How does a binder grip a surface where greasy side chains, charged groups and exposed backbone lie side by side? That is the problem at this site on an HTH asnC-type domain-containing protein, where helices, loops and a strand meet.

The target sequence: MAKNYELDDTDRKILDLLIHDAKMPYTEIARKVHVSGGTVHVRMARLEELGIVKGATLEIDYQKLGYGVDAFLGIYLLKSSVYASVAAQLREIPEVVSIHFTTGAYGIFARIRCRDTQHLREVLHGQMQLIEGIERTETLISLEESLNRPIQLL

The starting binder, a 121-residue nanobody: QVQLQESGGGLVQAGGSLRLSCAASGTTSNIIQDGWYRQAPGKEREFVAAIGSNGTTKYADSVKGRFTISRDNAKNTVYLQMNSLKPEDTAVYYCAVLILLPDTLSFYRYWGQGTQVTVSS

Predicted complex (target, then binder):
Amino acid sequence: MAKNYELDDTDRKILDLLIHDAKMPYTEIARKVHVSGGTVHVRMARLEELGIVKGATLEIDYQKLGYGVDAFLGIYLLKSSVYASVAAQLREIPEVVSIHFTTGAYGIFARIRCRDTQHLREVLHGQMQLIEGIERTETLISLEESLNRPIQLL
Amino acid sequence: QVQLQESGGGLVQAGGSLRLSCAASGTTSNIIQDGWYRQAPGKEREFVAAIGSNGTTKYADSVKGRFTISRDNAKNTVYLQMNSLKPEDTAVYYCAVLILLPDTLSFYRYWGQGTQVTVSS
């Protein structure tokens, strides 16, 4: 009878290092966690196989790339059953970077990254005009991202 | 800020046709979608048809091929041409518009009061 295995202290230590520096070499991780490089390799392969580690991406300052508007769109749906259709249509819009099905007043809470408010207006007007199922929305332009960090694993 | 007036409902025999109209007044320049919805007694309101400001259309599966939505921009009026009507098309039909409010960059939907369509067998 196979046992279900949970993350142990070694897994958590490896992950804690990598969520702060995804480019840390496995040899350095091994030294800091006090295990062999082979152990780090085996543990990471298992974490990837389990789908716990989904990959690594760059953390970018999009304002310096000319994306000056970071906005949230709260969407009131006509009824909850249209969520899948509205979400599918939102996925077609490149400026939409996250979509959540939420409790509370909104049915959908989405994040949109644009160059400026004119670009945001063009996305809303030009790309959202045939989305059926929207009762109303609220647009919140983020004035400052005060904190964005990983959760604490240790 | 937008007022909607439906007309064209009534009683028709199965197989017949009706044309619904919805005239919009007020601040109509920001309308990005016109649509028709319907509600039969004891049922939820359901989508029928929509037309975007670029002229693209969408229809519920139950009405495809029988109903046609169109818009006359000069009159600020949207139409629903309903052909080959069936008893199950009996409902109150509502027009609605979705507006992009320019000062808040937010969508808002306005509804008409509805017009009765009754299809006798």
């Amino acid at each position: 009878m196979a046992k279900n295995y949970e993350l142990d202290d070694t897994d958590r230590k490896i992950l804690d290092l990598l969520i702060h520096d995804a480019k840390m070499p496995y040899t350095e991780i091994a030294r800091k966690v006090h295990v062999s490089g082979g152990t780090v390799h085996v543990r990471m392969a298992r974490l990837e196989e389990l789908g716990i580690v989904k990959g690594a991406t760059l953390e970018i300052d999009y304002q310096k790339l000319g994306y000056g508007v970071d906005a949230f769109l709260g969407i009131y749906l006509l009824k909850s059953s249209v969520y899948a259709s509205v979400a599918a249509q939102l996925r077609e819009i490149p400026e939409v970077v996250s979509i959540h099905f939420t409790t509370g007043a909104y049915g959908i809470f989405a994040r949109i990254r644009c160059r400026d408010t004119q670009h945001l207006r063009e996305v809303l007007h030009g790309q959202m005009q045939l989305i059926e199922g929207i009762e109303r929305t609220e647009t919140l332009i983020s004035l400052e991202e005060s904190l964005n960090r990983p959760i604490q694993l240790l | 800020q937008v007022q909607l007036q439906e007309s064209g409902g009534g009683l028709v025999q199965a197989g017949g046709s009706l044309r619904l109209s919805c005239a919009a007044s007020g601040t109509t320049s920001n309308i990005i979608q016109d649509g028709w919805y319907r509600q039969a007694p004891g049922k939820e309101r359901e989508f029928v048809a929509a037309i975007g400001s670029n002229g693209t259309t969408k229809y519920a599966d139950s009405v495809k091929g029988r109903f046609t939505i169109s818009r006359d921009n000069a009159k600020n009026t949207v139409y629903l041409q309903m052909n080959s009507l069936k008893p199950e098309d009996t409902a109150v039909y509502y027009c609605a518009v979705l507006i992009l409010l320019p000062d808040t960059l937010s969508f808002y939907r306005y509804w008409g009061q509805g017009t009765q369509v009754t299809v006798s067998s």

Numbering is sequential along each chain and follows no antibody scheme. Every verdict on binding, like every structure, comes from computation rather than measurement. Each variant is made from the parent, the best design so far, and compared with it.

Q: Is the interaction with the target likely to be reinforced by Y108E, in the binder's CDR3?

A: Yes, likely reinforced. Tyrosine rests against target R136, whereas glutamate only grazes E135 and R136. Longer-range attraction to the arginine may help, but the contacts alone do not explain the gain. This variant becomes the parent.

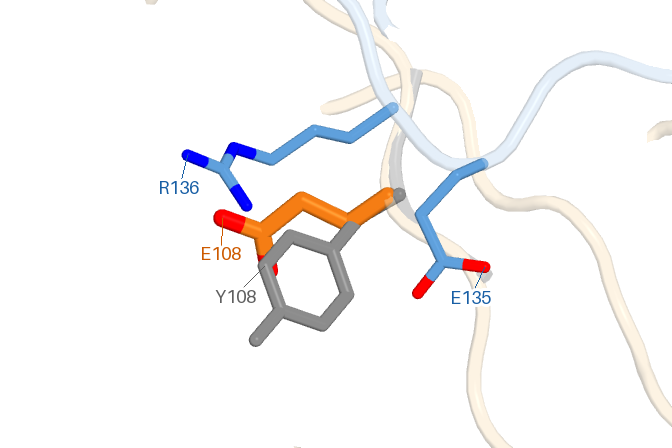
Y108E beside target E135 and R136, with the old side chain gray, the new one orange and target residues blue. The close-ups each come from a single predicted structure, whose polar contacts are dashed; the description keeps to bonds found in a majority of the models.

Q: Would the CDR3 variant F107Y outcompete the parent for the target?

A: Plausibly not; they look evenly matched. Both rings lie against target L124, M128 and I134, with the same bonds to T137. The new hydroxyl bonds to the L124 backbone, perhaps only repaying the cost of shedding water. F107 stays.

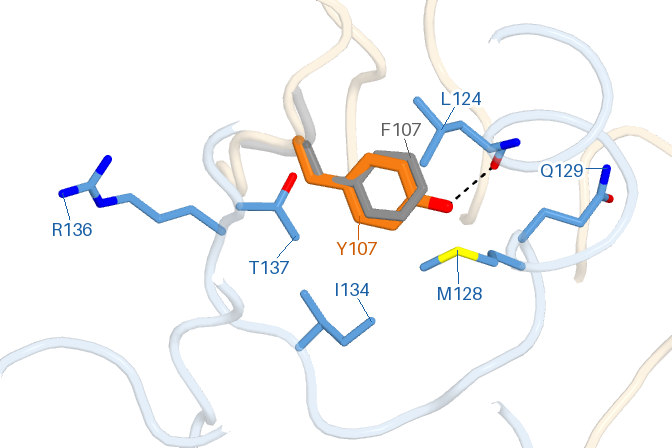
F107Y among target L124, M128, I134 and T137.

Q: What is the predicted binding consequence of K58T, in CDR2?

A: Decline. Lysine lightly brushes target Q89, L130 and E132, while threonine makes no lasting contact. A long, positive side chain near acidic E132 may be useful even without close packing.

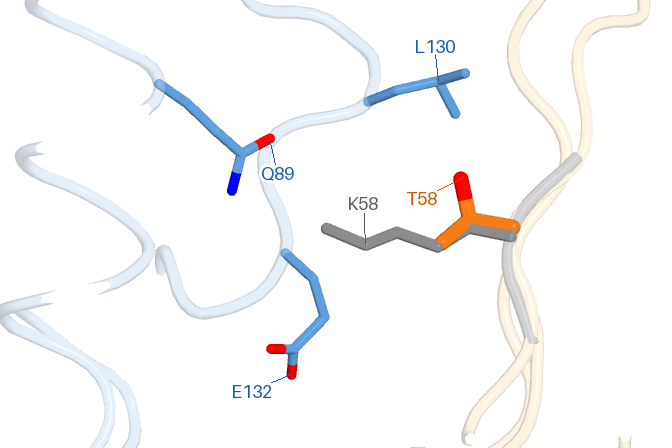
K58T near target Q89, L130 and E132.

Q: Is L105G, in CDR3, expected to improve binding?

A: No, it is predicted to make binding worse. Glycine keeps the backbone hydrogen bond to target T139 but gives up leucine's packing against L120, R121 and T139. Lost nonpolar burial and a floppier loop are both plausible costs.

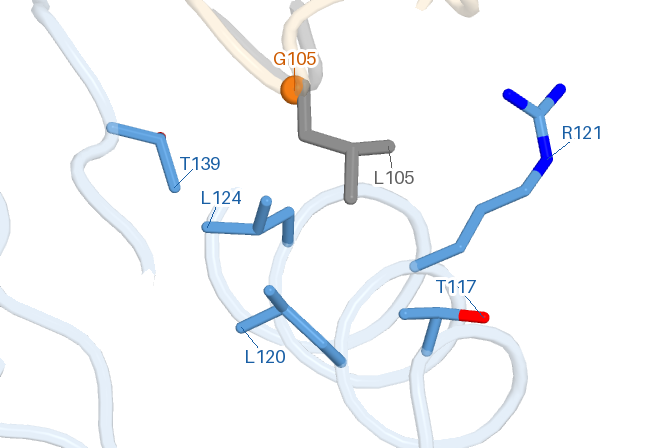
L105G beside target L120, R121 and T139.

Q: Does L98R, in CDR3, do anything to modelled binding at all?

A: Yes, it weakens it. Leucine skims target I134 and E135, while arginine hydrogen-bonds to the backbone of M128, Q129, I131 and I134. Other contacts appear too, but binder Q33, S53 and N54 lose bonds to target I131 or Q129. Accommodating a long, charged group seems to cost more than its bonds return.

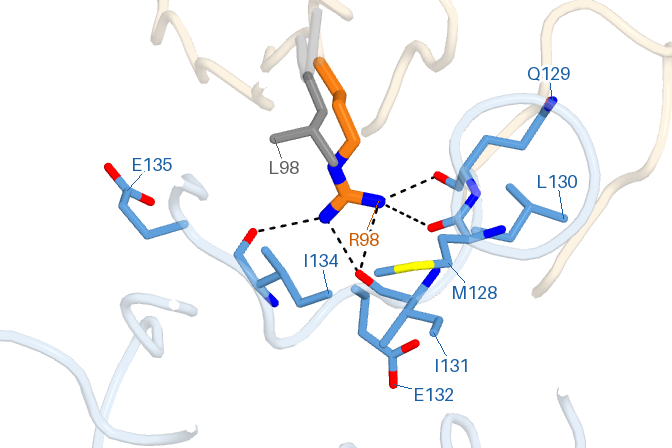
L98R with target M128, Q129, I131 and I134.

Q: Up, down, or flat: predicted binding after R109E, in CDR3?

A: Down, and sharply. Arginine bonds to the backbone of target I134 and lies against E135, with which it also pairs backbones. The variant cannot be placed reliably on the target, so its contacts are unknown. Repulsion between the new glutamate and E135 is a reasonable suspect.

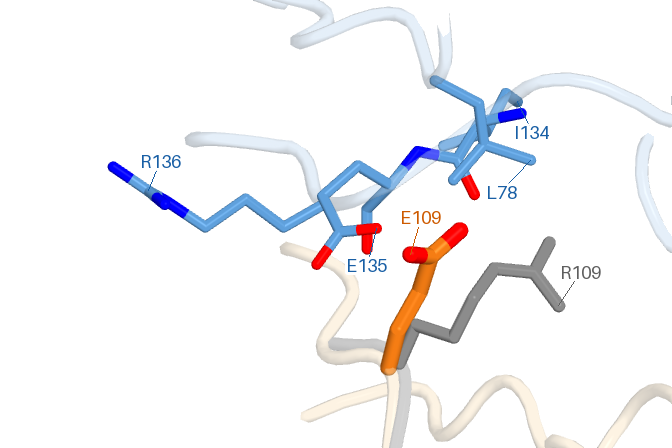
R109E laid onto the parent's pose, with target L78, I134, E135 and R136.

Q: Is S106R, in CDR3, likely to reinforce the interaction?

A: No, it is likely left as is. Serine's hydrogen bond to the target T139 backbone gives way to glancing contact with T137, E138 and T139. Gains elsewhere, such as binder E44 meeting target K79, may compensate. The parent is unchanged.

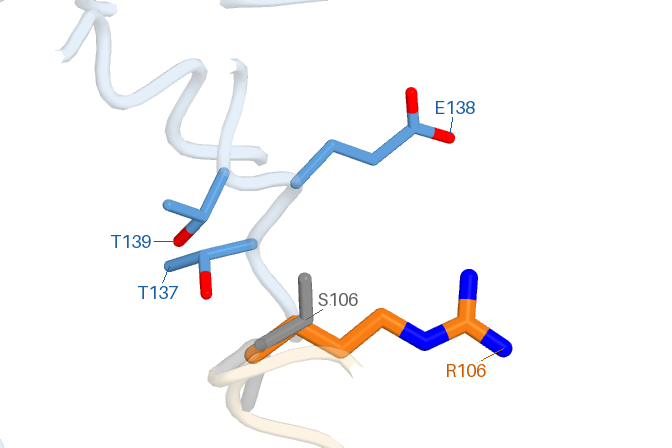
S106R alongside target T137, E138 and T139.

Q: Would the CDR3 variant L100Y outcompete the parent?

A: No, plausibly it would lose. Tyrosine keeps leucine's contacts with target L124 and H125 and adds R121. However, binder L105 comes away from target L120 and R121, and binder S106 loses its bond to T139. The rigid ring may displace its neighbours in the loop.

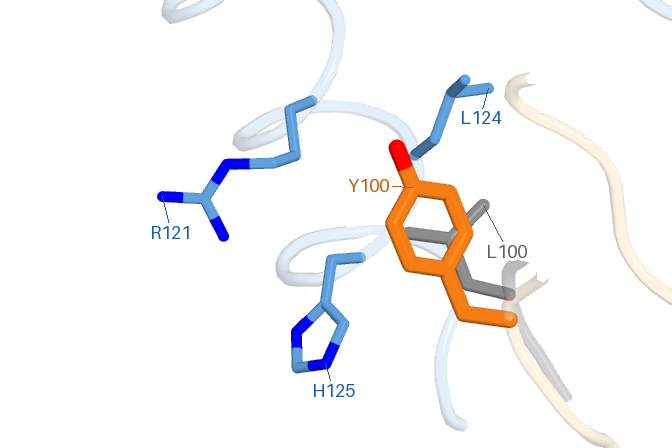
L100Y beside target R121, L124 and H125.

Q: What verdict describes the predicted binding consequence of I32K, in CDR1?

A: Decline. The fall is steep. Like isoleucine, lysine sits against target H125 and Q129, and it even adds a hydrogen bond to H125. Yet binder N54 loses its hold on Q129, and binder Q33 its bond to target I131. A charge here probably unsettles the surrounding polar network.

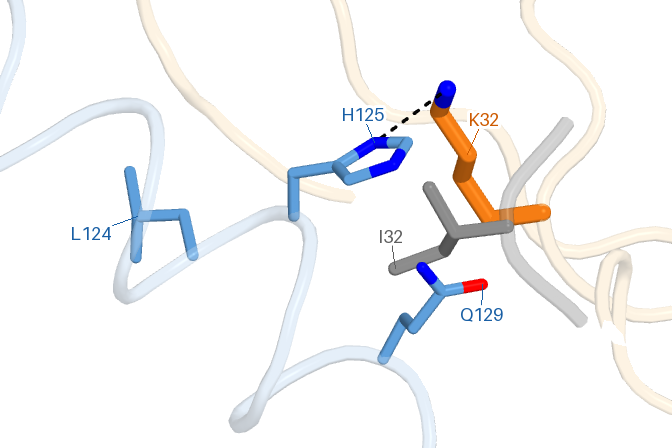
I32K next to target H125 and Q129.

Q: Does S106N, in CDR3, improve predicted binding?

A: Yes. Asparagine preserves serine's hydrogen bond to the target T139 backbone and also nestles against T137 and E138. Elsewhere, binder Y37 gains a bond to the target E132 backbone, while binder T56 and F107 shed some packing. Adding contact along the strand while keeping the bond may be the advantage. The new parent carries Y108E+S106N.

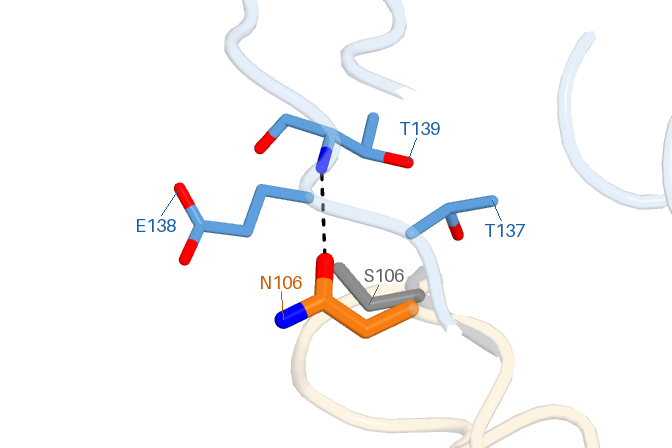
S106N alongside target T137, E138 and T139.

Q: Does G52N, in CDR2, do anything to computed binding at all?

A: Yes, it weakens it greatly. Glycine scarcely meets target Q129 and L130. Asparagine presses against Q129, but the backbones of binder S53 and N54 lose their bonds to that residue. Having no side chain here probably lets the loop approach closely.

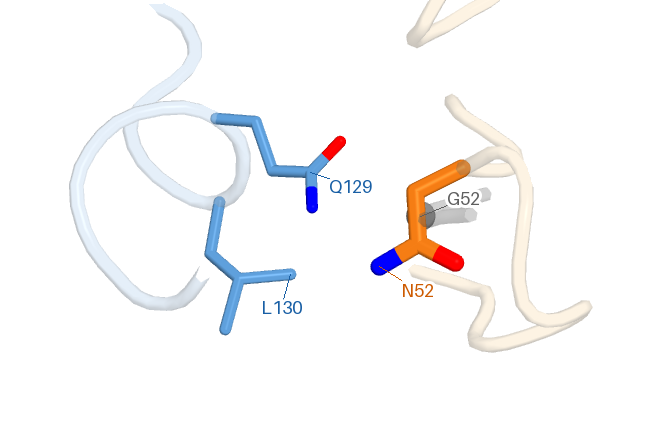
G52N near target Q129 and L130.

Q: Up, down, or flat: expected binding after P102Q, in CDR3?

A: Flat. Proline and glutamine both make only passing contact with target R121, which suggests that this position is peripheral. The parent keeps proline.

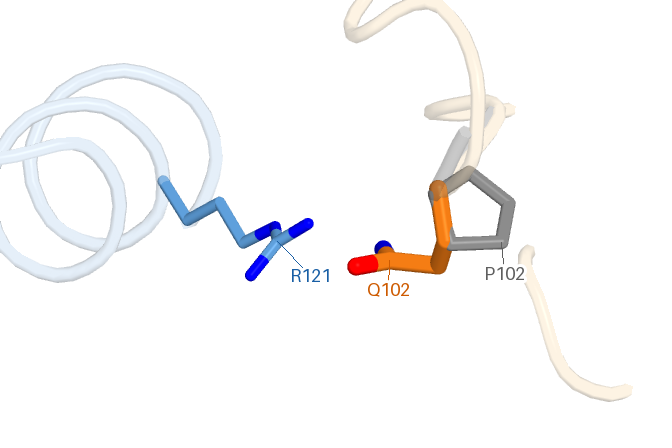
P102Q near target R121.

Q: Is the interaction likely to be reinforced by L98S, in CDR3?

A: No, likely undermined, and severely. Leucine only grazes target I134, and serine has no stable contact. Binder I32, Q33 and K58 also lose contacts with target Q129, I131 and Q89, respectively. Leucine's bulk may support the surrounding binding surface.

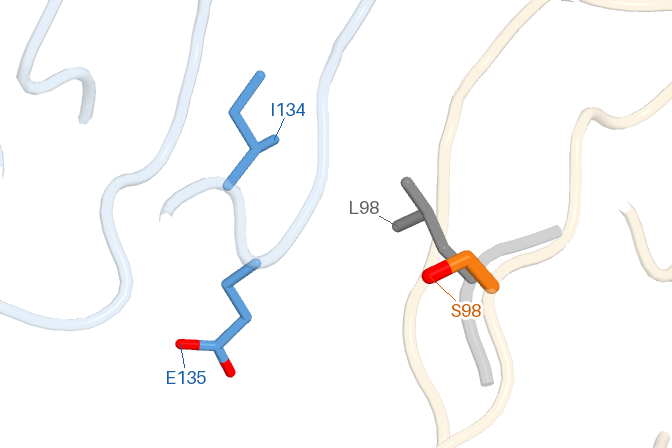
L98S near target I134 and E135.

Q: Would the L98V variant, at the same position, outcompete the parent?

A: No, plausibly it would lose. Valine drops leucine's faint contact with target I134. Some packing appears elsewhere, but in the binder's framework W111 lets go of target L78 and E135, and Y37 loses its bond to E132. Being nonpolar is apparently insufficient without leucine's length and shape.

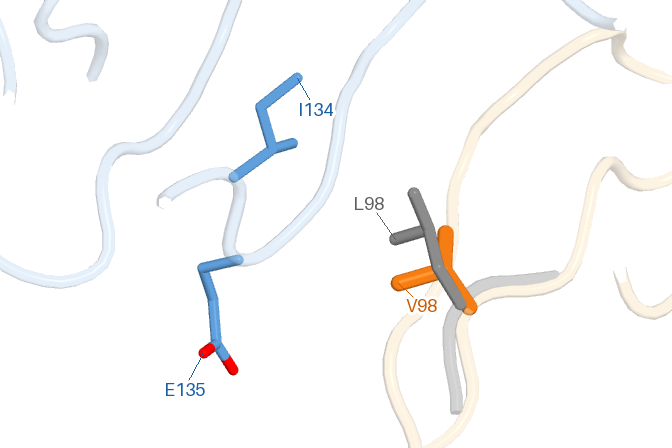
L98V near target I134 and E135.

Q: What is the modelled binding consequence of F107T, in CDR3?

A: Decline. Threonine retains the backbone pairing with target T137 and adds side-chain hydrogen bonds to it, but the ring's packing against L124 and M128 disappears. Extra polar bonds seem a poor substitute for covering this hydrophobic patch.

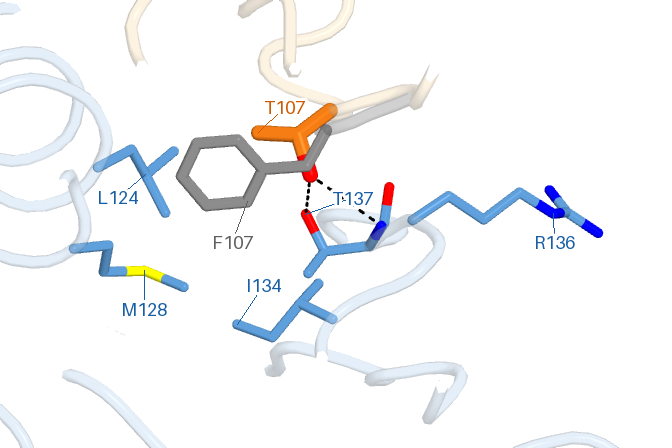
F107T among target L124, M128 and T137.

Q: Does L100M, in CDR3, improve predicted binding?

A: No, it's roughly neutral. Methionine keeps leucine's contacts with target L124 and H125 and reaches R121. Unlike tyrosine, it does so without costing binder L105 its packing, perhaps because it can bend. The mutation is not carried forward.

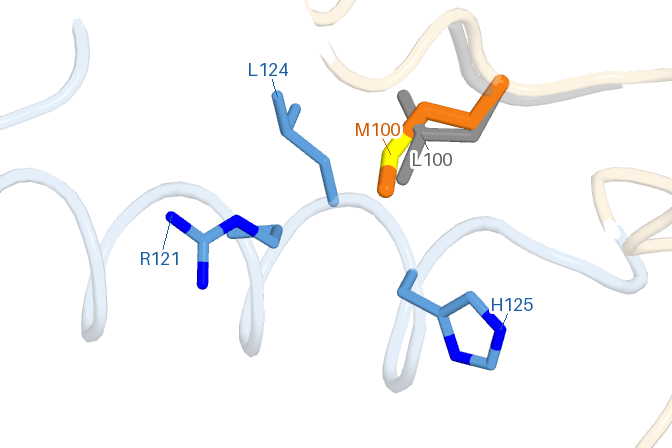
L100M beside target R121, L124 and H125.

The best design overall is S106N+Y108E. Its interface is modelled with confidence, and it is predicted to bind far better than the starting nanobody.

Its sequence: QVQLQESGGGLVQAGGSLRLSCAASGTTSNIIQDGWYRQAPGKEREFVAAIGSNGTTKYADSVKGRFTISRDNAKNTVYLQMNSLKPEDTAVYYCAVLILLPDTLNFERYWGQGTQVTVSS

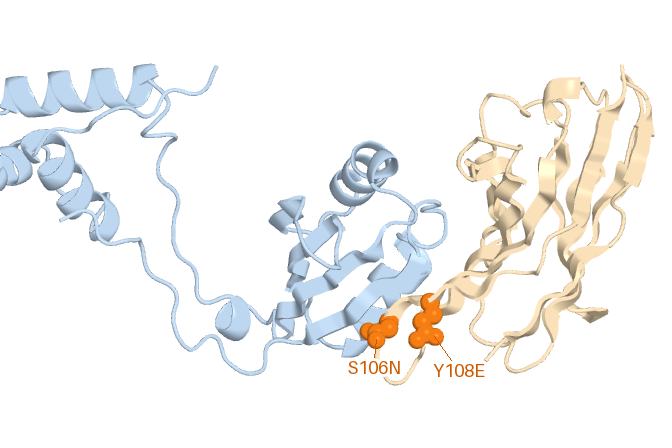
The whole final complex, with the target pale blue, the binder pale orange and the S106N+Y108E side chains as orange spheres.

What this target wants, according to the predictions, is a CDR3 that pairs backbones with its strand at E135 and T137 while covering the nonpolar surface nearby. On the binder, the predictions favor an aromatic ring at 107, leucine at 105, leucine or methionine at 100, and arginine at 109 beside target E135. They prefer asparagine at 106 and glutamate at 108 to the starting residues, while position 102 accepts either proline or glutamine.

Around the target's Q129 loop, they favor preserving the hydrogen bonds from binder Q33, S53 and N54, with nonpolar isoleucine at 32, glycine at 52 and the long, positive lysine at 58. Leucine at 98 outperforms every replacement tried, despite having little direct contact.

The changes to avoid are reversing the charge at binder position 109, adding charge at 32 or 98, crowding 52 or 100, and shrinking 58, 98, 105 or 107. Judge any new hydrogen bond by what the rest of the interface gives up to make room for it.